The surface this antibody covers, on a four helix bundle protein from Cyanophyceae, has two parts. The heavy chain lies across strands bordered by charged helix and loop residues, while the light chain meets a patch of aromatic and leucine side chains.

Target: MEDTFYRLACRIRSSGGIARSADYHDLQTVQSQAMALNAERGETCEYFVESVKLSALLPWEVMNLAERNLITLDQLERYSNKSDDYRYVSNIKELIQKGRSKVRSA

Starting antibody Fv: VH: QVQLVQSGAEVKKPGSSVKVSCKASGYDFSAFNIEWVRQAPGQGLEWMGIIRLLFREIDYNQRFKGRVTITADESTSTAYMELSSLRSEDTAVYYCARSDYIQNQPLDLWGQGTLVTVSS VL: DIVMTQTPLSLSVTPGQPASISCRSSQSLVNYKGNNLLHWYLQKPGQSPQLLIYEGSKRASGVPDRFSGSGSGTDFTLKISRVEAEDVGVYYCMQTFFQPPTFGQGTKLEIK

Computed backbone of the complex, before any changes:
């Protein structure tokens, strides 16, 4: 399960559409969140855990993981090396360096 | 009618706080996001933050350095934005706006705006 | 933050004539699906902004077809084929590609 990330998703009962959380966490945390939200709001939508591989993440999602220290430098480098669109790769590397510098200088 | 209705204009002193309300009607409040945008007199638009009600997630523009607090009461279909440690440059019209649960969507419904004036 | 630059900042147009507004971003706004995460709003005098165009070229519900959006990547254009009196106000582009979302500085459209 290396390179697998977990997020909340919900199926909205009125439309059948699927909304997805912008937050990724470990599996146990997301499972607990899904249980709690289903207990409270299960009549509105069905919450479930969605797993996502590193290779399928959007640059935006990778940046969020990096800011929260939920992704390793090695994973970030593998993500950036696999992208066909180097514009996003450069932005991701800059943000990681800024994020690490900000943490170090605080 | 699908609408967002905001609380009335306020006049505040520097150093105080303001809390603006945004009441939704005509749609399922908890199935959408509420975002906050402000506009200083004669100026452009500035994004302040978002609450994603489906997941109870909140994000802020770091420009405000923790002075902004966004909350919601789903039982009354009302969102709130509180701005603390007010300065004269915080004088602006504050808007709430709705976006779809799909990521990166535009603001498709706007409140009427709330003028907050900060003066000594 | 992504910087959004609009040109011109002010535009005076004779009724019935076309108008064109440019928006440039400091980096590409194209997502992995090929969608441009750039939107256009009109703020009429004394009113809240209203959505005109989303995802670069898609008209919002109820928006007349004289409004069109084009462009991709970093360069976007809003065109009004025939300006009417009700089109006066300030036009803003907005990116939703990165957080925080950011707006252009606005283009004021007036009738000559």
């Amino acid at each position: 399960m290396e390179d697998t990330f977990y997020r909340l998703a919900c199926r909205i009962r009125s439309s059948g559409g699927i909304a997805r959380s912008a937050d990724y966490h470990d599996l146990q945390t997301v499972q607990s969140q899904a249980m709690a939200l289903n207990a409270e709001r299960g009549e509105t939508c069905e919450y479930f855990v969605e797993s996502v591989k590193l290779s399928a993440l959007l640059p935006w999602e990778v940046m969020n993981l990096a800011e929260r220290n939920l992704i390793t430098l090695d994973q970030l480098e593998r993500y950036s090396n696999k992208s066909d669109d180097y514009r996003y790769v450069s932005n991701i590397k800059e943000l990681i360096q800024k994020g690490r510098s900000k943490v170090r200088s605080a | 009618q699908v609408q967002l209705v905001q609380s009335g204009a306020e006049v505040k002193k520097p150093g105080s706080s303001v809390k603006v309300s945004c009441k939704a009607s005509g749609y399922d409040f908890s199935a959408f996001n509420i975002e906050w945008v402000r506009q200083a007199p004669g100026q452009g638009l500035e994004w302040m933050g978002i609450i994603r009600l489906l997941f109870r997630e909140i994000d802020y523009n770091q420009r405000f350095k923790g002075r902004v607090t966004i909350t919601a009461d789903e039982s009354t279909s009302t969102a709130y934005m509180e701005l603390s440690s007010l300065r004269s440059e915080d004088t602006a019209v504050y808007y709430c706006a709705r976006s779809d649960y799909i990521q990166n969507q535009p603001l498709d419904l706007w409140g009427q705006g709330t003028l907050v004036t900060v003066s000594s | 933050d992504i910087v959004m630059t609009q040109t011109p900042l002010s535009l005076s147009v004779t009724p019935g004539q076309p108008a064109s507004i440019s928006c440039r971003s400091s980096q590409s706004l194209v997502n992995y699906k090929g969608n441009n995460l750039l939107h256009w709003y009109l703020q009429k005098p004394g009113q809240s902004p209203q959505l005109l165009i989303y995802e670069g070229s898609k008209r919002a519900s109820g928006v007349p077809d004289r409004f069109s959006g084009s462009g991709s990547g970093t360069d976007f254009t809003l065109k009004i084929s025939r300006v009417e009196a009700e089109d006066v106000g300030v036009y803003y582009c907005m990116q939703t590609f990165f957080q925080p979302p950011t707006f252009g500085q606005g283009t004021k459209l007036e009738i000559k």

Every structure and every verdict on binding here comes from computation, not from experiment. H: and L: mark heavy- and light-chain residues, numbered sequentially along each chain; unprefixed residues belong to the target. Each mutant is built on and compared with the working design, the best so far.

## Mutant 1

What does H:Ala31Val/L:Phe98Gln/L:Gln99Pro do to the starting design?

Result: Predicted affinity increases, and this becomes the working design. In CDR-L3, L:Gln98 keeps the phenylalanine's contact with Trp60 and trades Asn91 for packing and a hydrogen bond with Tyr88. L:Pro99 still rests against Trp60, and H:31 has no stable contact before or after. The new hydrogen bond may help, but the three replacements are not tested separately.

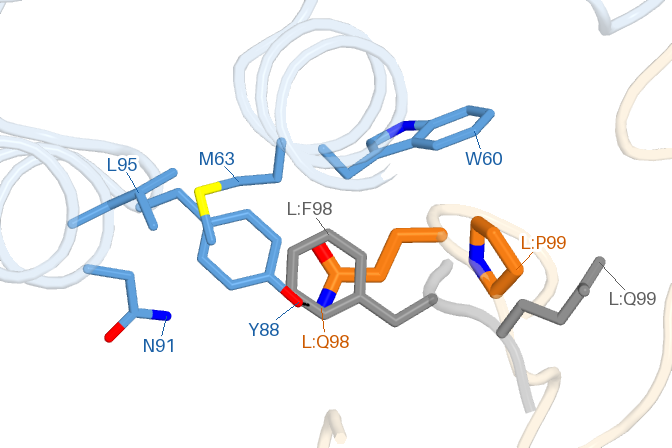
L:Phe98Gln/L:Gln99Pro near Trp60, Tyr88 and Asn91, with old side chains gray, new ones orange and target residues blue. Throughout, dashed lines are the polar contacts of just the one model drawn; the discussion ignores those that don't recur across predictions.

## Mutant 2

How does H:Ser30Ile/L:Tyr32Thr fare?

Result: The modelled interaction gets stronger, and both replacements are kept. H:Ser30 in CDR-H1 only grazes Arg41 and Thr44, whereas isoleucine packs against Arg41, plausibly using the nonpolar stretch of that long side chain. Neither residue at L:32 holds a steady contact in this comparison. The gain comes despite framework residue H:Glu74 now lying near the like-charged Glu40.

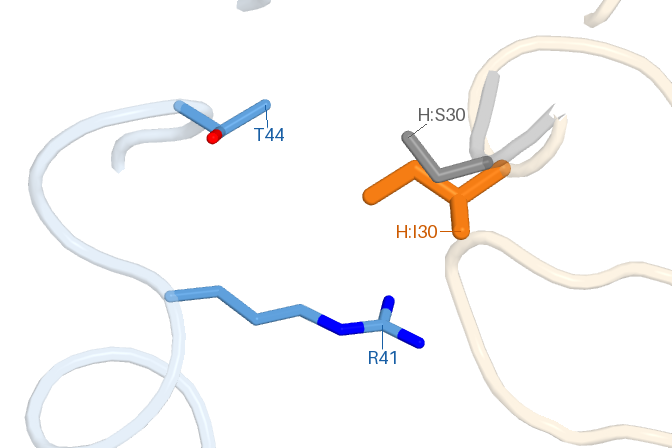
H:Ser30Ile beside Arg41 and Thr44.

## Mutant 3

What follows from H:Leu54Ser/H:Glu57Tyr/L:Phe97Val/L:Gln98Met?

Result: Predicted affinity decreases sharply. In CDR-H2, H:Ser54 keeps the backbone hydrogen bonds to Arg41 and Tyr47 but loses leucine's contact with Cys10. H:Tyr57 touches Asp23 without glutamate's hydrogen bonds to Ser21 and the Ala22 backbone. L:Met98 packs against Tyr88 instead of hydrogen bonding to it, and L:97 stays marginal. Several losses may add up here.

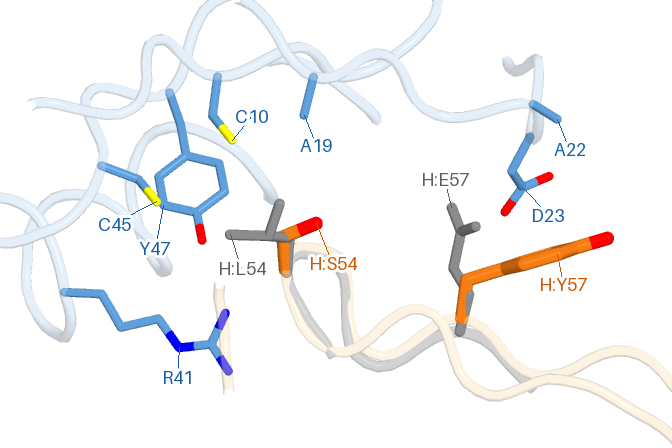
H:Leu54Ser/H:Glu57Tyr with Cys10, Ala22, Asp23, Arg41 and Tyr47.

## Mutant 4

How does the model judge H:Leu54Tyr/H:Phe55Ile/H:Gln103Tyr/L:Phe97Leu?

Result: This mutant is far less likely to bind, by the model. H:Phe55 nestles among Leu8, Ala9, Cys10, Ala19, Arg20, Ser21 and Tyr47; isoleucine reaches only Leu8, Ser21 and Tyr47, suggesting that it underfills the site. In CDR-H3, H:Tyr103 forfeits glutamine's hydrogen bonds to the Arg20 and Ser21 backbone. H:Tyr54 adds contact with Ala19, and L:97 still only brushes Trp60.

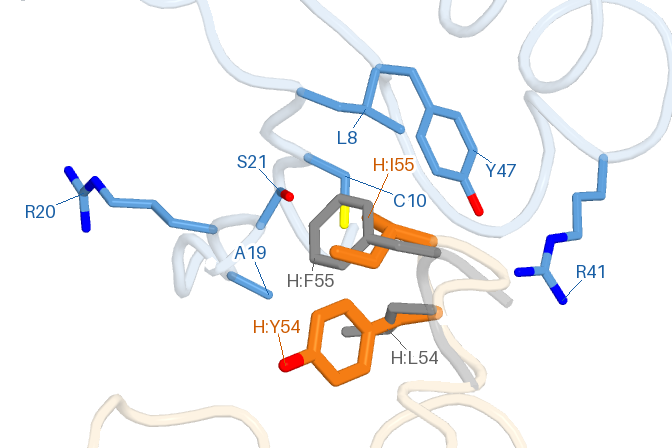
H:Phe55Ile/H:Leu54Tyr among Leu8, Cys10, Ala19, Ser21 and Tyr47.

## Mutant 5

What happens with H:Arg52Lys/H:Leu53Gln/H:Phe55Tyr/H:Arg56Gln?

Result: The modelled interaction gets weaker. H:Tyr55 gains hydrogen bonds to the Arg20 and Ser21 backbone but leaves Ala9, Cys10 and Tyr47. H:Gln56 touches Leu37 and turns arginine's salt bridge with Glu40 into a hydrogen bond. Little changes at H:52 or H:53. The unchanged H:Leu54 and H:Glu57 lose hydrogen bonds to Arg41 and Ala22 respectively, so the whole loop may sit less well.

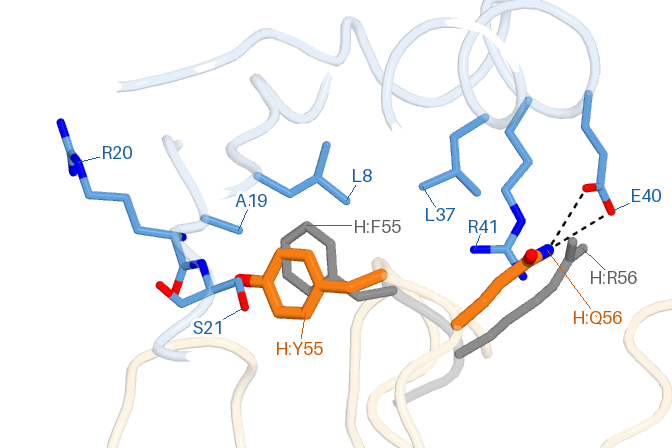
H:Phe55Tyr/H:Arg56Gln with Arg20, Ser21, Leu37 and Glu40.

## Mutant 6

Where does H:Val31Thr/H:Leu54Tyr/H:Phe55Tyr/H:Tyr101Leu lead?

Result: Predicted affinity decreases greatly. The model cannot place this antibody reliably, so its new contacts are unknown. In the working design, H:Leu54 and H:Phe55 cover Cys10, and H:Tyr101 lies over Ile12, Gly17, Ile18 and Ala19. Disturbing these strand contacts together is a possible cause.

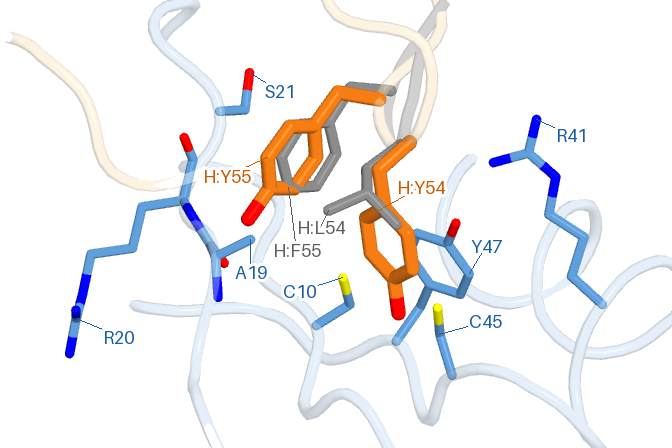
H:Phe55Tyr/H:Leu54Tyr laid onto the working design's pose, near Cys10, Ala19 and Tyr47.

## Mutant 7

What is the effect of H:Arg52Ser/H:Phe55Arg?

Result: By the model, binding becomes much less likely, and no dependable arrangement of the complex emerges. H:Arg52 only skims Ala22 in the working design, so suspicion falls on H:55, where a charged, flexible side chain replaces a ring in largely nonpolar surroundings.

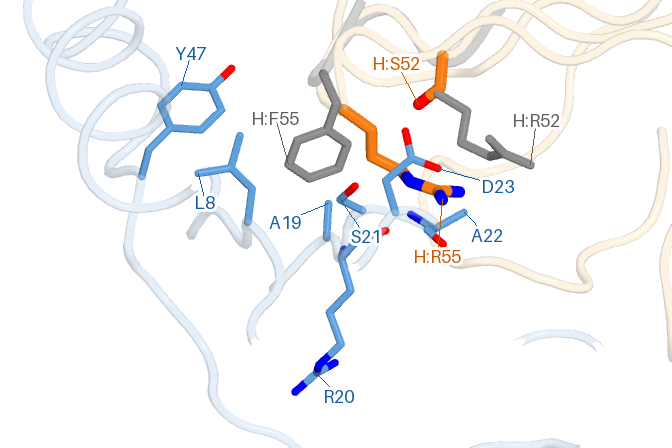
H:Phe55Arg/H:Arg52Ser laid onto the working design's pose, near Leu8, Arg20, Ala22 and Tyr47.

## Mutant 8

How does H:Ile102Val/L:Phe97Leu compare?

Result: Predicted affinity is about the same, and the working design stays. Neither residue at H:102 engages the target steadily, and leucine at L:97 grazes Trp60 as phenylalanine does. Trimming these hydrophobic side chains apparently removes little of use.

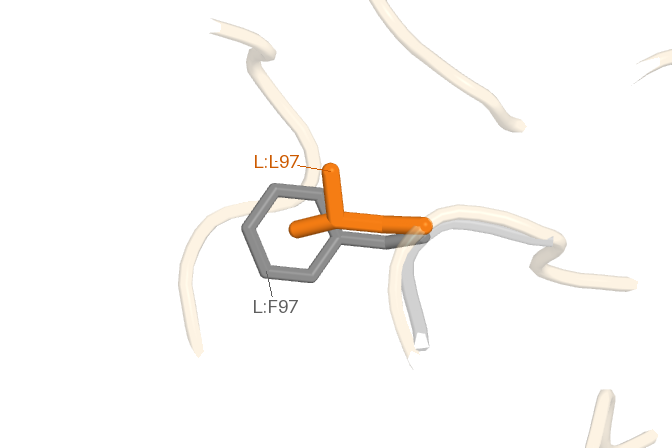
L:Phe97Leu, with no target residue near enough to draw.

## Mutant 9

What about H:Ile102Val/H:Leu107Ala/L:Phe97Leu?

Result: The modelled interaction is essentially unchanged, and nothing is kept. H:Val102 brushes Ile18, and H:107 remains out of contact. L:Leu97 now meets Leu58 and forms a backbone hydrogen bond with Trp60, while H:Ile30 picks up Thr44. The contacts do not explain why these additions bring no gain.

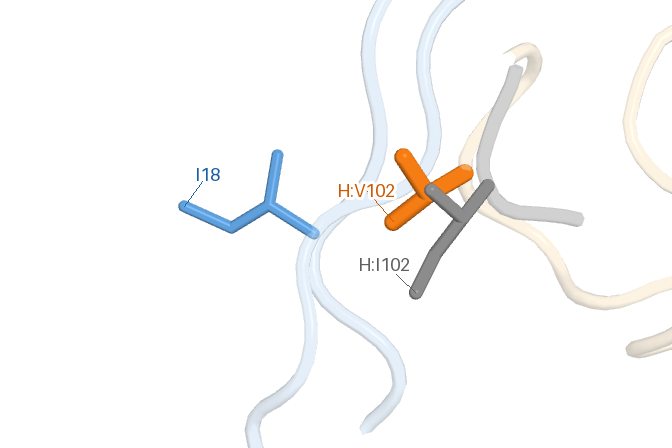
H:Ile102Val beside Ile18.

## Mutant 10

What comes of H:Leu53Tyr/H:Arg56Lys/L:Phe97Ile?

Result: The mutant is about as likely to bind, by the model, and is set aside. H:Tyr53 retains the backbone hydrogen bond to Arg41, which needs no particular side chain. H:Lys56 preserves the Glu40 salt bridge and touches Leu37. L:Ile97 gains a backbone hydrogen bond with Trp60, perhaps offsetting the loss of H:Leu54's bond to Arg41 and H:Glu57's packing against Asp23.

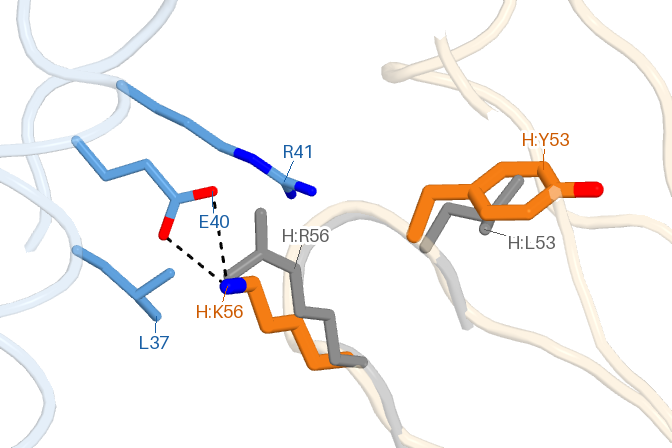
H:Arg56Lys/H:Leu53Tyr with Leu37, Glu40 and Arg41.

## Mutant 11

How does the design respond to H:Asn104Gly/L:Phe97Leu?

Result: Predicted affinity holds roughly level, leaving the working design in place. H:104 in CDR-H3 makes no lasting contact as either residue, and L:97 gives up only a faint touch on Trp60, so little seems to be at stake.

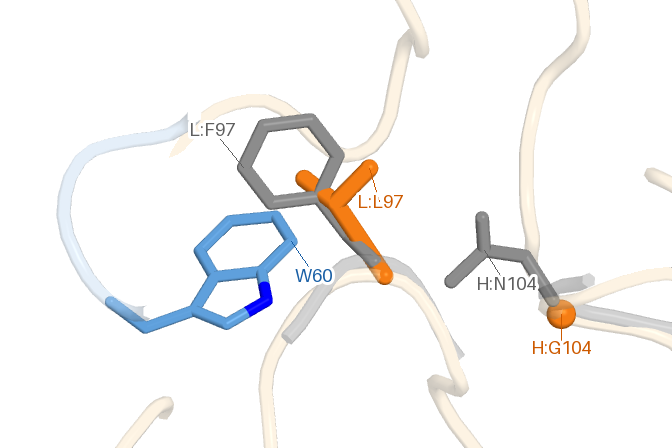
L:Phe97Leu/H:Asn104Gly with Trp60.

## Mutant 12

What does H:Arg52Ile/H:Glu57Met do?

Result: The modelled interaction stays about as strong, and neither replacement is adopted. H:Met57 loses the hydrogen bonds to Ser21 and Ala22 but also removes a negative charge beside Asp23, which may be an even trade. H:Ile52 drops a marginal contact with Ala22. In CDR-H3, H:Tyr101 releases Ile12 and Gly17 as H:Ile102 gains Ile18 and Ala19.

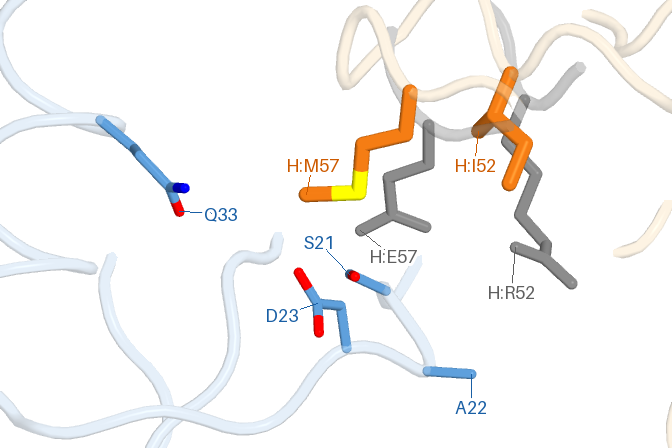
H:Glu57Met/H:Arg52Ile near Ser21, Ala22 and Asp23.

## Mutant 13

How does H:Tyr101Pro/H:Gln105Ile/H:Asp108Glu/L:Asn31Asp fare?

Result: Predicted affinity increases, making this the new working design. H:Pro101 keeps only Ala19 from tyrosine's broad footprint, but H:Ile102 now settles against Gly17 and Ala19, and L:Phe97 against Leu58. L:Asp31 grazes Leu58, while H:105 and H:108 still make no steady contact. Proline restricts the backbone and may favor a useful CDR-H3 shape, though no single replacement can be credited.

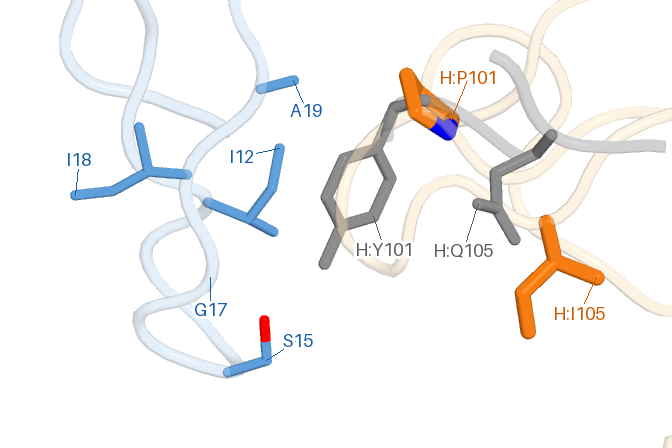
H:Tyr101Pro/H:Gln105Ile with Ile12, Gly17, Ile18 and Ala19.

## Mutant 14

What follows from H:Leu54Trp/L:Gln27Trp/L:Phe97Val/L:Pro99Ala?

Result: The modelled interaction gets far weaker. Both tryptophans add packing, H:Trp54 with Ala19, Thr44 and Cys45, and L:Trp27 with Arg87, Tyr88 and Asn91. However, L:Val97 loses Leu58 and the backbone hydrogen bond to Trp60, L:Ala99 leaves Trp60, and H:Val31 loses its contact with Ile12. The loosened CDR-L3 may outweigh the additions, or the bulky rings may strain the fit.

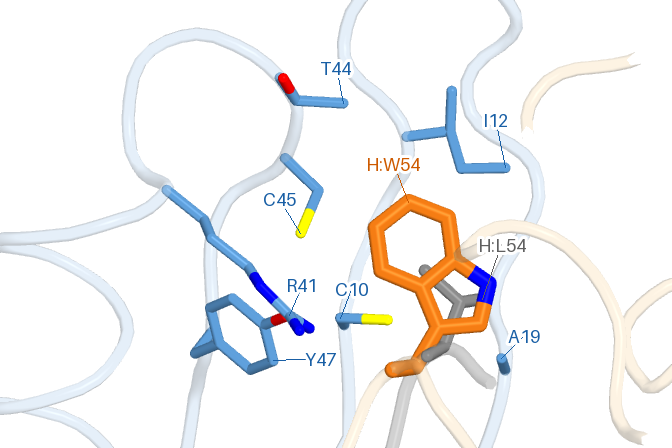
H:Leu54Trp among Cys10, Ile12, Ala19, Thr44 and Cys45.

## Mutant 15

How does the model judge H:Leu54Asp/H:Phe55Leu/H:Pro101Phe?

Result: It rates this mutant less likely to bind. H:Asp54 trades Cys10 for Ala19 and loses the backbone hydrogen bond to Arg41, H:Leu55 no longer reaches Tyr47, and H:Phe101 finds no stable partner. Elsewhere, H:Asp28 gains a hydrogen bond to Ser14 while H:Ile30 leaves Arg41. Placing a carboxylate against nonpolar Ile12 and Ala19 probably adds to the cost.

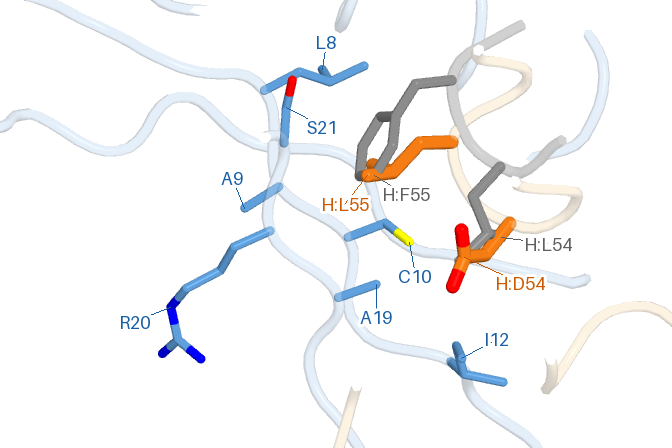
H:Phe55Leu/H:Leu54Asp with Leu8, Cys10, Ile12 and Ala19.

## Mutant 16

What happens with H:Ile30Pro/L:Thr32Arg/L:Phe97Tyr?

Result: Predicted affinity hardly moves, so the working design stands. Where threonine only skims the target, L:Arg32 in CDR-L1 forms a salt bridge with Glu61 and hydrogen bonds to Tyr24 and the Ala56 backbone. Its closeness to the positive Arg7, and the loss of Arg41 packing at H:30, may cancel those gains. L:Tyr97 keeps phenylalanine's contacts.

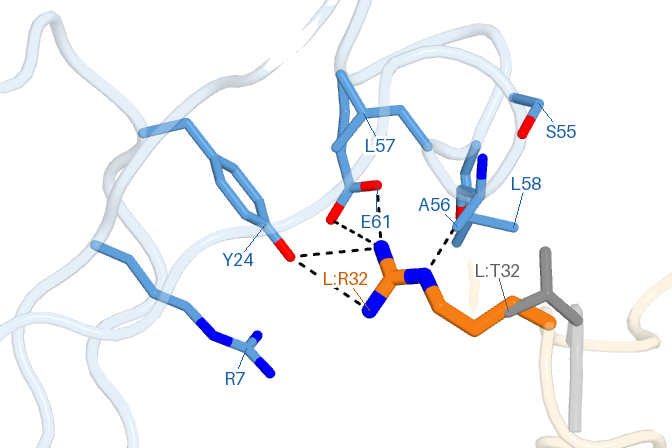
L:Thr32Arg near Arg7, Tyr24, Ala56 and Glu61.

## What the predictions favor

The best design is mutant 13, which also carries the replacements of mutants 1 and 2. Its predicted affinity is far above that of the starting design, and its interface is modelled with confidence.

Final design: VH: QVQLVQSGAEVKKPGSSVKVSCKASGYDFIVFNIEWVRQAPGQGLEWMGIIRLLFREIDYNQRFKGRVTITADESTSTAYMELSSLRSEDTAVYYCARSDPIQNIPLELWGQGTLVTVSS VL: DIVMTQTPLSLSVTPGQPASISCRSSQSLVDTKGNNLLHWYLQKPGQSPQLLIYEGSKRASGVPDRFSGSGSGTDFTLKISRVEAEDVGVYYCMQTFQPPPTFGQGTKLEIK

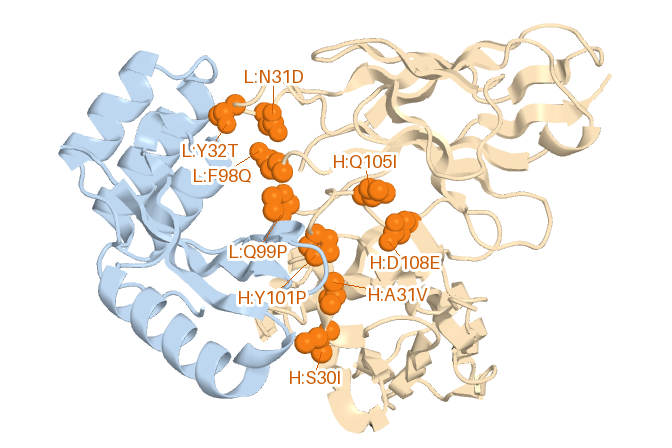
The final complex, with the target pale blue, the antibody pale orange and side chains that differ from the start as orange spheres.

The predictions favor a hydrophobic CDR-H2 tip on the target's strands: leucine at H:54 against Cys10 and Ile12, and phenylalanine at H:55 among Leu8, Ala19 and Tyr47. Every mutant altering either position fares worse, although each also carries other replacements. Around this core, backbone hydrogen bonds hold Arg41 and Tyr47, a positive side chain at H:56 pairs with Glu40, and H:Glu74 pairs with Arg41. H:53 and H:57 tolerate some change.

At the edges, the favored design puts nonpolar side chains at H:30 and H:31, with proline at H:101 and isoleucine at H:102 over Ala19. Its light chain covers Leu58, Trp60 and Tyr88 with an aromatic ring at L:97, a hydrogen-bonding glutamine at L:98 and proline at L:99.

The predictions argue against polar, charged or oversized side chains at H:54 and H:55, against shrinking H:55, and against loosening the hold on Trp60. Extra contacts alone do not reliably strengthen the modelled interaction.